# Antibody variants against a DUF2835 domain-containing protein

The target was a DUF2835 domain-containing protein from Gammaproteobacteria.

Target sequence: MLNEVRFGLRISAEEYLRYYRGQARDALVTATDGRKVRFPAAALRRHVTREGISGFFVLRYDNRGKFHSLEREA

Starting Fv, numbered sequentially along each chain: VH: QVQLQQSGPRLVRPSQTLSLTCAISGDSVSNEEAYWSWIRQSPSRGLEWLGRTFYNRQWRNDYAVSVKSRITVNPDTSRNQFTLQLNSVTPEDTALYYCAREVLYGVPDRHYFDYWGQGTLVTVSS VL: QSALTQPASVSGSPGQSITISCTGTSSDIGRYNAVSWYQQHPDKAPKVLLYEVSKRPSGVSSRFSGSKSGNTASLTISGLQAEDQADYHCSSFAGNRQVVFGGGTKLTVL

Predicted structure:
């Protein structure tokens, strides 16, 4: 039903503000299995702290590649 | 239009290192959305993926399990190319070698090789 | 032995439909929706026909279609033409960041 892909993020607060804060921008990351993953950068906003974004995340999407959710796994 | 032009020796002696070069035009080897792979083809094994190099914050490599102890794939950003080195070759390494640009995404899951070099037949023989 | 199993050869007459199977495991075809198919004419590099199981790149005839069920992917060529005579290869992204290919299928158009 939903597919999952996992990746680590280490984005400084400066990098977030410079590159990822914006409604129309996509984020491009590399998953733990080596695949490039593109998703709405807006999904990062709820995970931002003073120190940026750091941790492991799971992205869930449907079979057509439509974004469902981005959640911290650890 | 992306084009991949291969070069390198066609005859290599056993125990030596096979080295091939793939020059890229119409794209950059540093393109963060691309993976750069080597694939070989022989009558007995068919097509066989060997390894890739790609840029994600730093240069990274993935190698096929069958050759991982002997293979190196390196980018050369100044010449916009990437290379294959396969150490300690035997006659079983005789094959037609291709370089290729690799597309590899999740969301949706997507994998293929969209541009291929012309191929280099490498013979390993004394 | 190839990681993905294809028939060594298939044949068909002009106008007919043929199907080439590609069977793998839960760690490749069954794990990712990332099957691709390549056509290779003699002395030429492979050319991608389908990706993402069933999607066609621009310029590829709608006579080529693909599907997947469990660990088996299929390439179907309808309206077979003489120019379709070639080798056909399947490929899948696989666990541990690997890529696997089928052994290839020689299609003969009679």
């Amino acid at each position: 039903m939903l597919n999952e892909v996992r990746f680590g993020l280490r984005i400084s607060a400066e990098e977030y503000l410079r590159y990822y804060r914006g409604q129309a921008r996509d984020a491009l990351v590399t998953a733990t299995d080596g695949r490039k993953v593109r998703f709405p950068a807006a999904a990062l906003r709820r995970h931002v702290t003073r120190e940026g974004i750091s941790g492991f995340f799971v992205l869930r999407y449907d079979n057509r590649g439509k974004f469902h959710s981005l959640e911290r796994e650890a | 239009q992306v084009q991949l032009q291969q070069s390198g020796p066609r005859l290599v002696r056993p125990s030596q290192t096979l080295s091939l070069t793939c020059a890229i035009s119409g794209d950059s080897v540093s393109n963060e959305e691309a993976y750069w792979s080597w694939i070989r083809q022989s009558p007995s094994r068919g097509l066989e993926w060997l390894g890739r190099t790609f840029y994600n914050r730093q240069w990274r490599n993935d190698y096929a399990v069958s050759v991982k102890s002997r293979i190196t794939v390196n980018p050369d950003t100044s010449r916009n190319q990437f290379t294959l080195q396969l150490n300690s070759v035997t006659p079983e390494d005789t094959a037609l070698y291709y370089c290729a640009r690799e597309v590899l995404y999740g969301v949706p899951d997507r994998h293929y090789f969209d541009y291929w070099g012309q191929g280099t037949l490498v013979t390993v023989s004394s | 032995q190839s990681a993905l199993t294809q028939p060594a050869s298939v044949s068909g007459s002009p106008g007919q439909s043929i199907t080439i199977s590609c069977t793998g495991t839960s760690s490749d075809i069954g794990r990712y929706n990332a099957v691709s198919w390549y056509q290779q004419h003699p002395d030429k590099a492979p050319k991608v026909l389908l990706y993402e199981v069933s999607k066609r790149p621009s310029g590829v005839s709608s006579r080529f279609s693909g599907s997947k069920s469990g660990n088996t992917a299929s390439l179907t060529i309808s309206g077979l033409q003489a120019e379709d005579q070639a080798d056909y290869h399947c490929s899948s992204f696989a666990g541990n960041r690997q890529v696997v290919f089928g052994g290839g299928t020689k299609l003969t158009v009679l």

Every structure and binding outcome here was computed, and nothing was measured.

## 1. VH G106W

VH G106W was predicted to weaken binding greatly relative to the starting design. VH Gly106, in CDR-H3, had formed a backbone-to-backbone hydrogen bond with target Lys36, whereas the tryptophan variant could not be placed reliably on the target. Main chains must come close to pair this way, so there was probably no room for an indole ring.

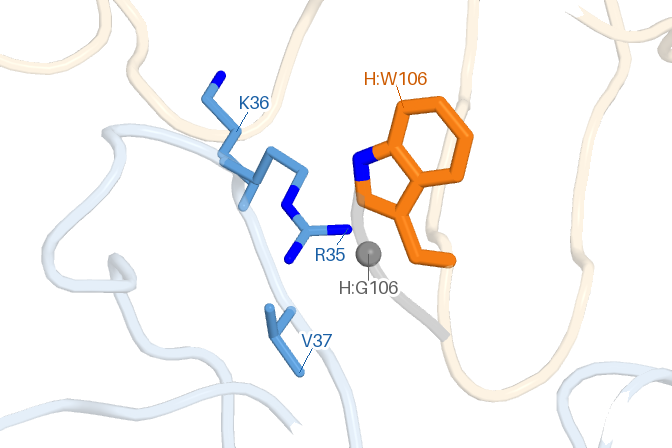
VH G106W, with the old residue in gray, the new one in orange and target Arg35, Lys36 and Val37 in blue. Each close-up shows one of several predicted models, with close polar atoms joined by dashes; the text counts only contacts that most of the models share.

## 2. VH L104Q

VH L104Q gave a much poorer predicted binder than the start. VH Leu104, also in CDR-H3, had rested against target Arg35 while pairing its backbone with that of target Lys36. With glutamine, no dependable binding geometry emerged. Glutamine can make the same backbone bond, which suggests that leucine's nonpolar contact with the arginine helped hold the loop in place.

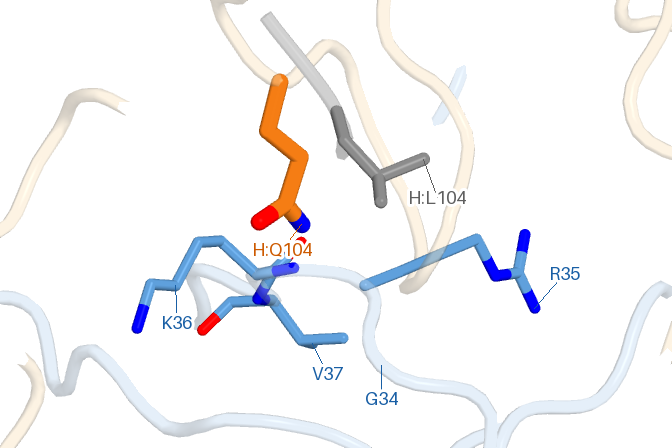
VH L104Q overlaid on the earlier design's pose, with target Gly34, Arg35, Lys36 and Val37.

## 3. VL F93I

VL F93I was predicted to destabilize the complex severely and was dropped. VL Phe93 in CDR-L3 had also lain against target Arg35, but the variant's placement was too uncertain to assign contacts to isoleucine. Both residues are hydrophobic, so shape may have mattered: a flat ring offers arginine a broad face that a shorter, branched side chain cannot.

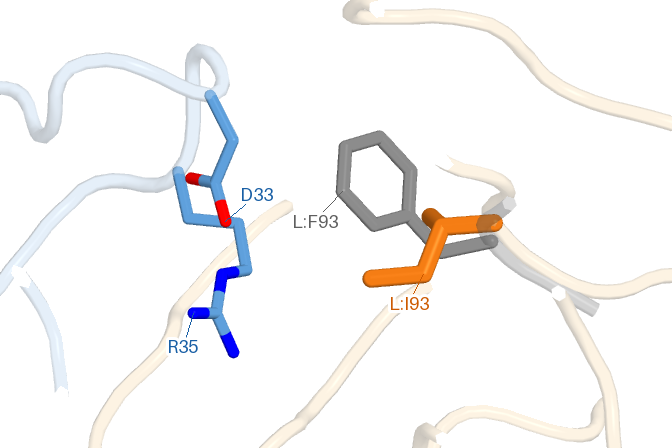
VL F93I beside target Asp33 and Arg35.

## 4. VH Y35G and VL Y32D

Together, VH Y35G and VL Y32D made a far poorer predicted binder than the start. VH Tyr35 in CDR-H1 had hydrogen-bonded to the backbone of target Gly34 and Lys36 and leaned on that lysine, while VL Tyr32 in CDR-L1 had contacted target Arg35. Without these rings, the model found no convincing arrangement. Either mutation, or both, could have been responsible.

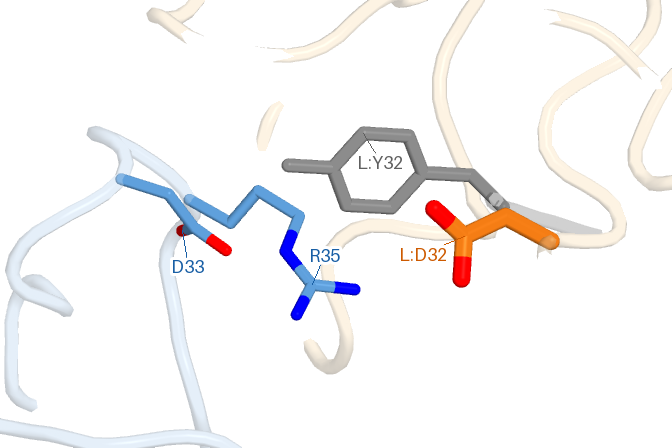
VL Y32D superimposed on the earlier design's pose, with target Asp33 and Arg35.

## 5. VH E32Y

Predicted binding fell sharply with VH E32Y, so the start remained the best design so far. VH Glu32 in CDR-H1 had hydrogen-bonded to target Lys36 through its own backbone, and the variant had no trustworthy pose. A backbone contact does not readily explain this result, though losing a negative charge near the lysine or adding bulk may have contributed.

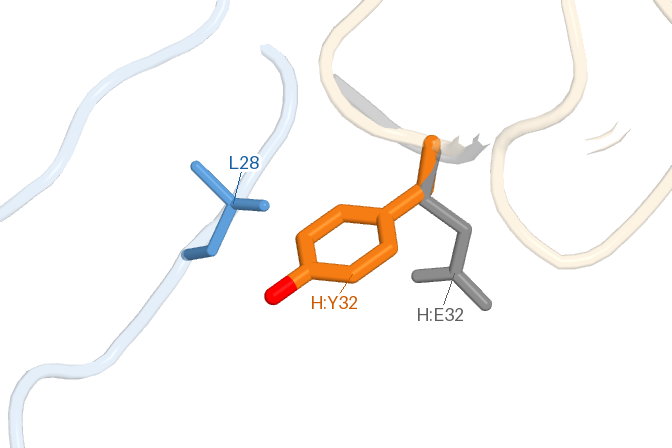
VH E32Y overlaid on the earlier design's pose, with target Leu28.

## 6. VL Y32I

VL Y32I was predicted to weaken binding substantially and was not kept. VL Tyr32 had sat against target Arg35, while the isoleucine variant gave no reliable complex. As at VL position 93, a branched aliphatic side chain appeared to be a poor substitute for an aromatic ring beside this arginine.

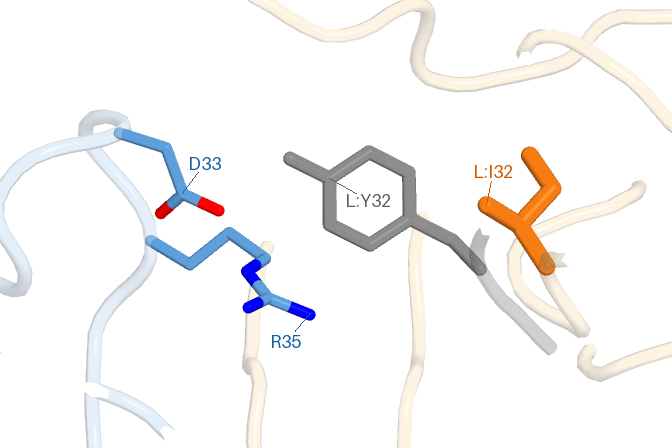
VL Y32I near target Asp33 and Arg35.

## 7. VH R57S and VL F93L

The variant carrying VH R57S and VL F93L was a much poorer predicted binder than the start. VH Arg57 in CDR-H2 had made a salt bridge with target Glu15, and VL Phe93 had flanked target Arg35. Neither replacement could be positioned with confidence. Serine lacks the charge and leucine lacks the ring, but their effects could not be separated.

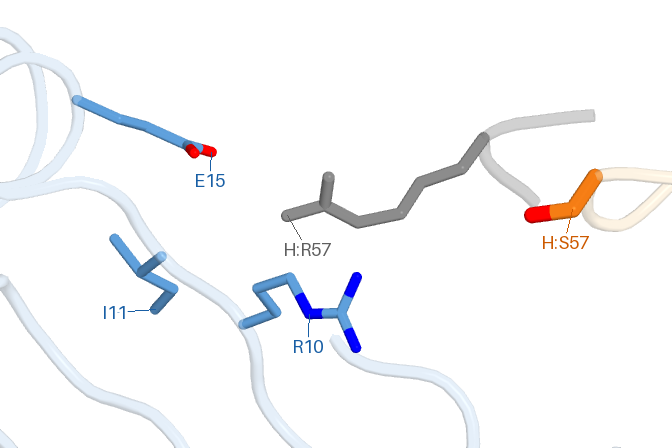
VH R57S with target Arg10, Ile11 and Glu15.

## 8. VH G106Y

VH G106Y was predicted to destabilize the starting complex greatly. Where glycine had paired with the backbone of target Lys36, tyrosine left the binding mode unresolved. This echoed the tryptophan result and was consistent with a close approach that could not accommodate a large ring.

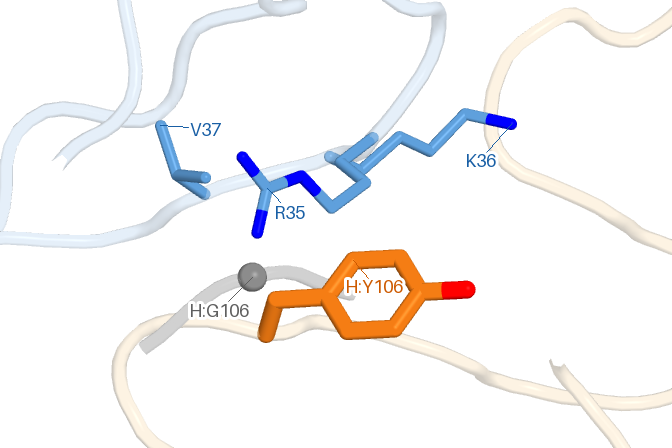
VH G106Y alongside target Arg35, Lys36 and Val37.

## 9. VH G106D

With VH G106D, predicted binding was far weaker than at the start. No credible pose remained to support the backbone bond with target Lys36, even though aspartate is fairly small and opposite in charge to the nearby target Arg35 and Lys36. Taken with tryptophan and tyrosine, this suggested that the position needed glycine's minimal size or its backbone freedom.

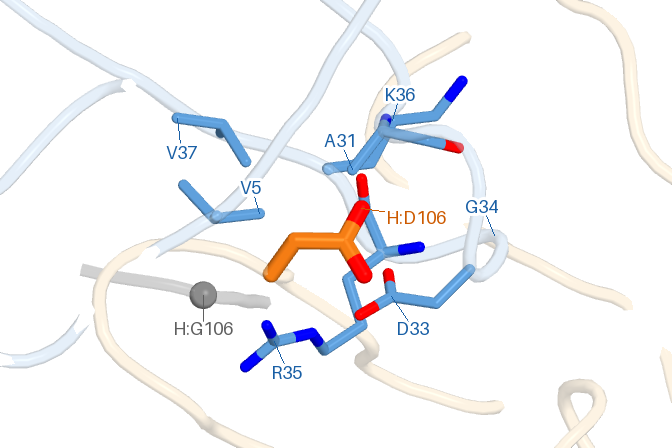
VH G106D laid over the earlier design's pose, with target Val5, Ala31 and Asp33 through Val37.

## 10. VH Y35G

VH Y35G alone produced a much poorer predicted binder, leaving the start in place. The mutation removed the side chain that had touched target Lys36 and hydrogen-bonded to the backbone of target Gly34 and Lys36, and the antibody's placement became uncertain. This half of variant 4 was therefore sufficient for a large loss. Tyrosine probably suited the site by combining a packing surface with a hydroxyl group.

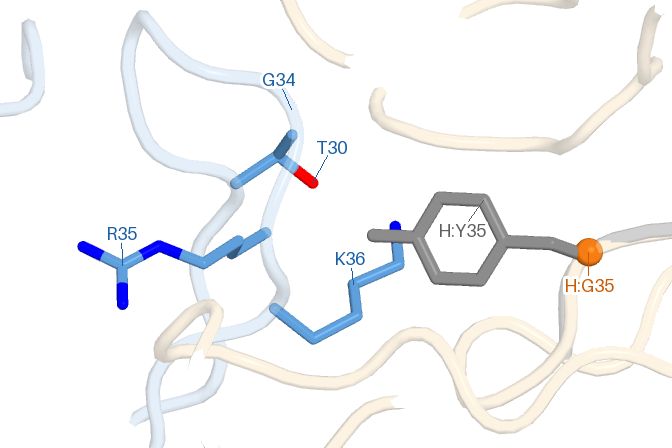
VH Y35G superimposed on the earlier design's pose, with target Thr30, Gly34, Arg35 and Lys36.

## 11. VL R97K

VL R97K was predicted to strengthen binding and became the best design so far. VL Arg97 in CDR-L3 had hydrogen-bonded to the backbone of target Thr32 and contacted Asp33 and Gly34 in the same target loop. Lysine instead centered on target Asp33, touching it and pairing backbone to backbone.

Elsewhere, VH Asn56 gained contact with target Val29, VH Arg60 met target Thr30, and the VH Gly106 backbone bonded to target Tyr61, while VH Val107 lost target Leu59. Lysine kept the positive charge with a smaller end group, which may have let the loops settle together more comfortably.

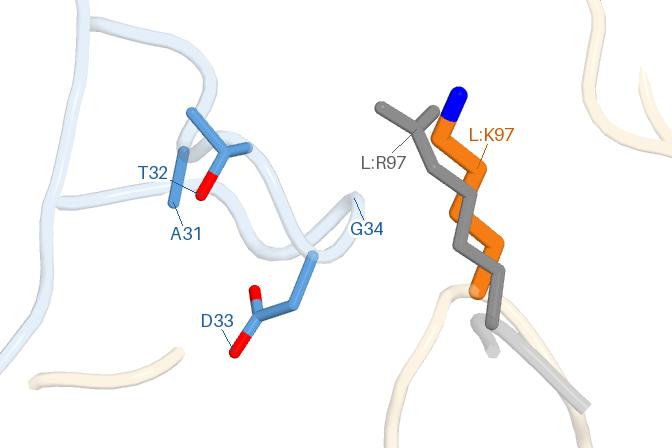
VL R97K beside target Ala31, Thr32, Asp33 and Gly34.

## 12. VH F54S and VH V107I

Adding VH F54S and VH V107I gave a better predicted binder, and both were carried forward with VL R97K. VH Phe54 in CDR-H2 had touched target Thr30, whereas serine made no lasting target contact. In CDR-H3, VH Ile107 kept valine's contacts with target Val37, Tyr61 and Gly65 and also reached target Leu59. The bond from VH Gly106 to target Tyr61 disappeared.

Isoleucine's extra carbon plausibly filled this largely hydrophobic patch better, but neither mutation was tested alone, so the gain belonged to the pair.

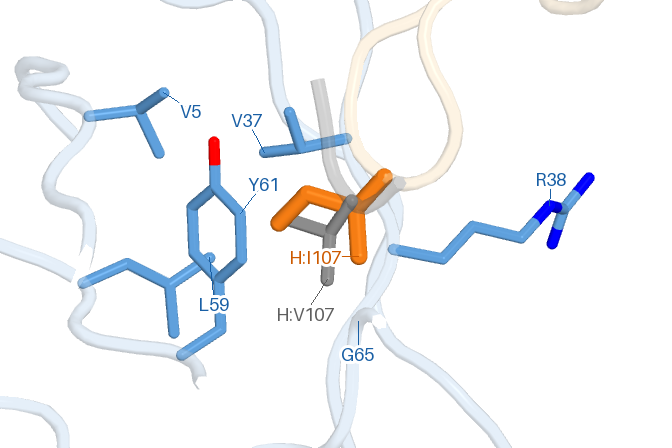
VH V107I among target Val5, Val37, Arg38, Leu59, Tyr61 and Gly65.

## 13. VH E33Y and VL K97R

VH E33Y combined with VL K97R was predicted to weaken binding relative to variant 12, and neither was kept. VH Glu33 in CDR-H1 had formed a salt bridge with target Arg38, which tyrosine exchanged for packing against target Leu28 and Arg38. VL Arg97 retained lysine's contacts with target Asp33, touched target Gly34 and bonded to the backbone of target Ala31 and Thr32. Target Lys36 also switched a backbone partner from VH Ala34 to VH Tyr55.

The added contacts thus brought no net benefit. Losing the salt bridge may have hurt, as may reversing the favorable mutation of variant 11.

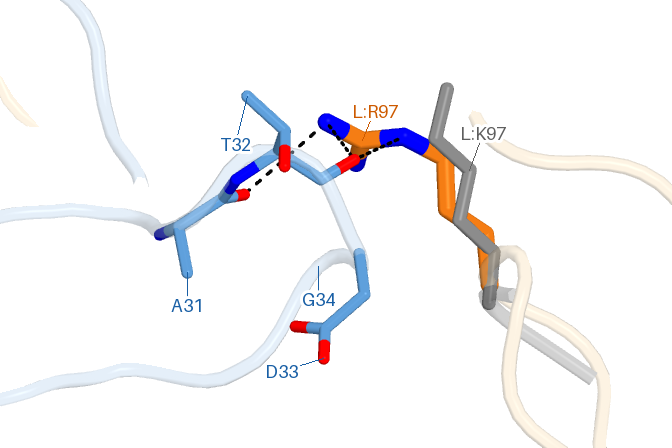
VL K97R with target Ala31, Thr32, Asp33 and Gly34.

## 14. VH N56L

VH N56L was predicted to stabilize the complex relative to variant 12 and joined the best design so far. VH Asn56 in CDR-H2 had touched target Val29 and hydrogen-bonded to the backbone of target Leu28 and Thr30, as well as to that threonine's side chain. Leucine gave up those bonds and nestled against target Leu28, Val29 and Lys36.

Interface hydrogen bonds must repay the cost of stripping water from polar groups. Here, nonpolar contact with the target's strand residues, perhaps including the lysine's hydrocarbon stem, seemed to be the better trade.

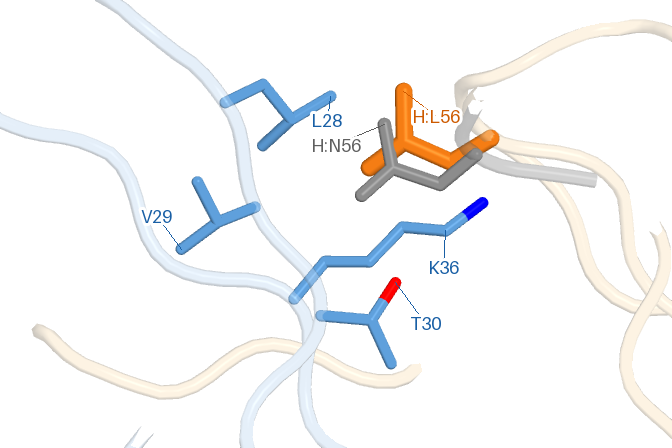
VH N56L next to target Leu28, Val29, Thr30 and Lys36.

## 15. VL F93Q

VL F93Q made a far poorer predicted binder than variant 14. VL Phe93 had lain against target Asp33 and Arg35, but glutamine held no consistent contact, and the antibody shifted on the target. VH Tyr35 lost its bonds to the backbone of target Gly34 and Lys36, and VH Arg57 left target Leu9.

New contacts from VH Tyr55, Ile107 and Pro108 to target Lys36, Phe67 and Arg35, respectively, did not compensate. The VL ring therefore appeared to help position VH as well.

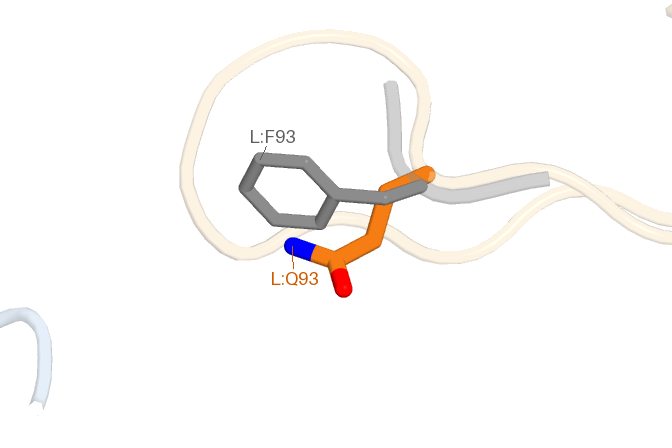
VL F93Q with the earlier binder overlaid on the new pose, where no target residue is near enough to be drawn.

## 16. VL F93I and VL K97H

Introducing VL F93I and VL K97H was predicted to weaken binding greatly, so variant 14 remained the best design so far. VL Ile93 still touched target Arg35 but lacked phenylalanine's contact with target Asp33. VL His97 stayed against that aspartate without lysine's backbone pairing. VH Arg60 moved its hydrogen bond from target Thr30 to the backbone of target Thr32, and VH Arg57 lost target Leu9.

A looser hold on target Asp33 was a plausible cause. Because VL F93I alone had been damaging in variant 3, histidine's share was unclear.

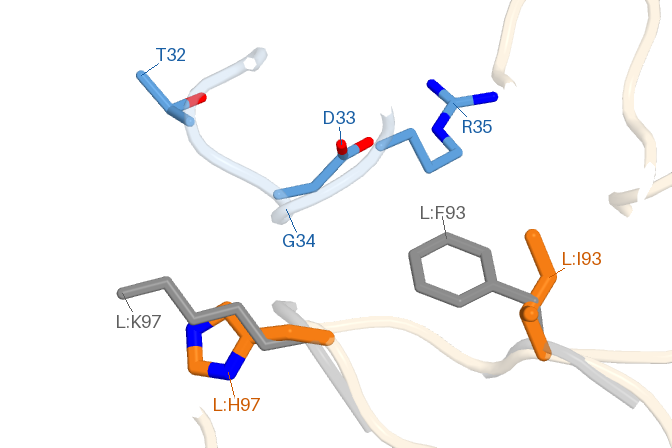
VL K97H and VL F93I with target Thr32, Asp33, Gly34 and Arg35.

## 17. VH L56F and VH I107V

The pair VH L56F and VH I107V was predicted to destabilize the complex severely compared with variant 14. VH Phe56 met target Leu28, Val29 and Lys36 just as leucine had, while VH Val107 kept target Tyr61 and Gly65 but lost Val37. Hydrogen bonds appeared from VH Tyr35 to target Lys36 and from VH Asp109 to target Tyr61. However, VH Ala34 and Arg60 lost their respective bonds to target Lys36 and Thr30, and VH Arg57 left target Leu9.

Phenylalanine may have crowded its site, valine may have underfilled its own, or both.

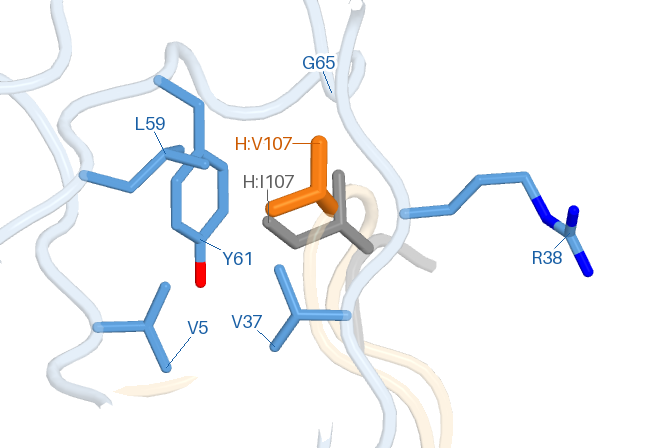
VH I107V among target Val5, Val37, Arg38, Leu59, Tyr61 and Gly65.

## 18. VH S54Y and VH L104W

VH S54Y with VH L104W yielded a much poorer predicted binder than variant 14. VH Ser54 had only grazed target Lys36, whereas VH Leu104 had paired with that residue's backbone and pressed against target Arg35. The variant could not be positioned reliably. Both mutations added bulk, so either could have caused crowding, although the earlier glutamine result also suggested that leucine was hard to replace at VH position 104.

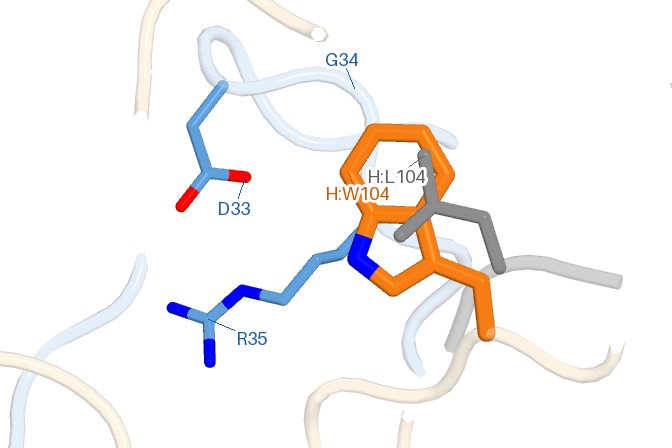
VH L104W beside target Asp33, Gly34 and Arg35.

## The best design and what the predictions favor

Variant 14 was the best overall and a far better predicted binder than the start. It carried VH F54S, VH N56L, VH V107I and VL R97K.

Final sequences: VH: QVQLQQSGPRLVRPSQTLSLTCAISGDSVSNEEAYWSWIRQSPSRGLEWLGRTSYLRQWRNDYAVSVKSRITVNPDTSRNQFTLQLNSVTPEDTALYYCAREVLYGIPDRHYFDYWGQGTLVTVSS VL: QSALTQPASVSGSPGQSITISCTGTSSDIGRYNAVSWYQQHPDKAPKVLLYEVSKRPSGVSSRFSGSKSGNTASLTISGLQAEDQADYHCSSFAGNKQVVFGGGTKLTVL

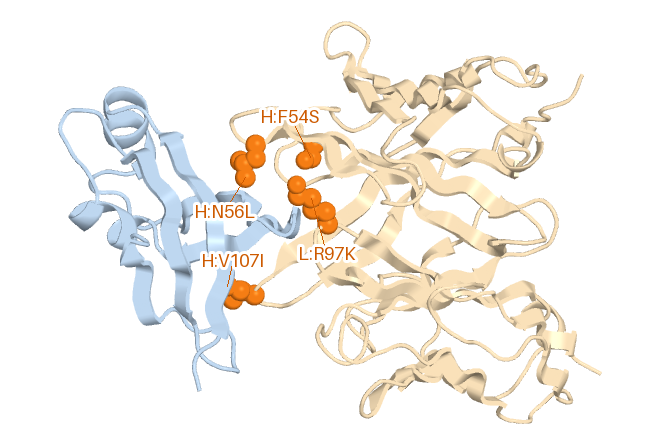
The whole final complex, with the target in pale blue, the binder in pale orange and side chains that differ from the start as orange spheres.

The predictions favored a binder built around target Asp33 through Arg38. Leucine at VH 104 and glycine at VH 106 paired with the backbone of target Lys36, while tyrosine at VH 35 supplied both packing and hydrogen bonds. Target Arg35 was best flanked by aromatic rings, VL Tyr32 and Phe93. The acidic VH Asp109 and Glu33 formed salt bridges with target Arg35 and Arg38, respectively, though neither was tested alone.

Around this core, the models preferred leucine at VH 56 against target Leu28 and Val29, and lysine at VL 97 beside target Asp33. Isoleucine at VH 107, against target Val37 and Tyr61, was favored in combination with serine at VH 54.

The predictions argued against adding a side chain at VH 106, putting a polar residue at VH 104, replacing VH Glu32 with tyrosine, or removing the rings at VH 35, VL 32 and VL 93. Aromatic replacements at VH 33, 54, 56 and 104 also fared poorly, but were tried only alongside other mutations.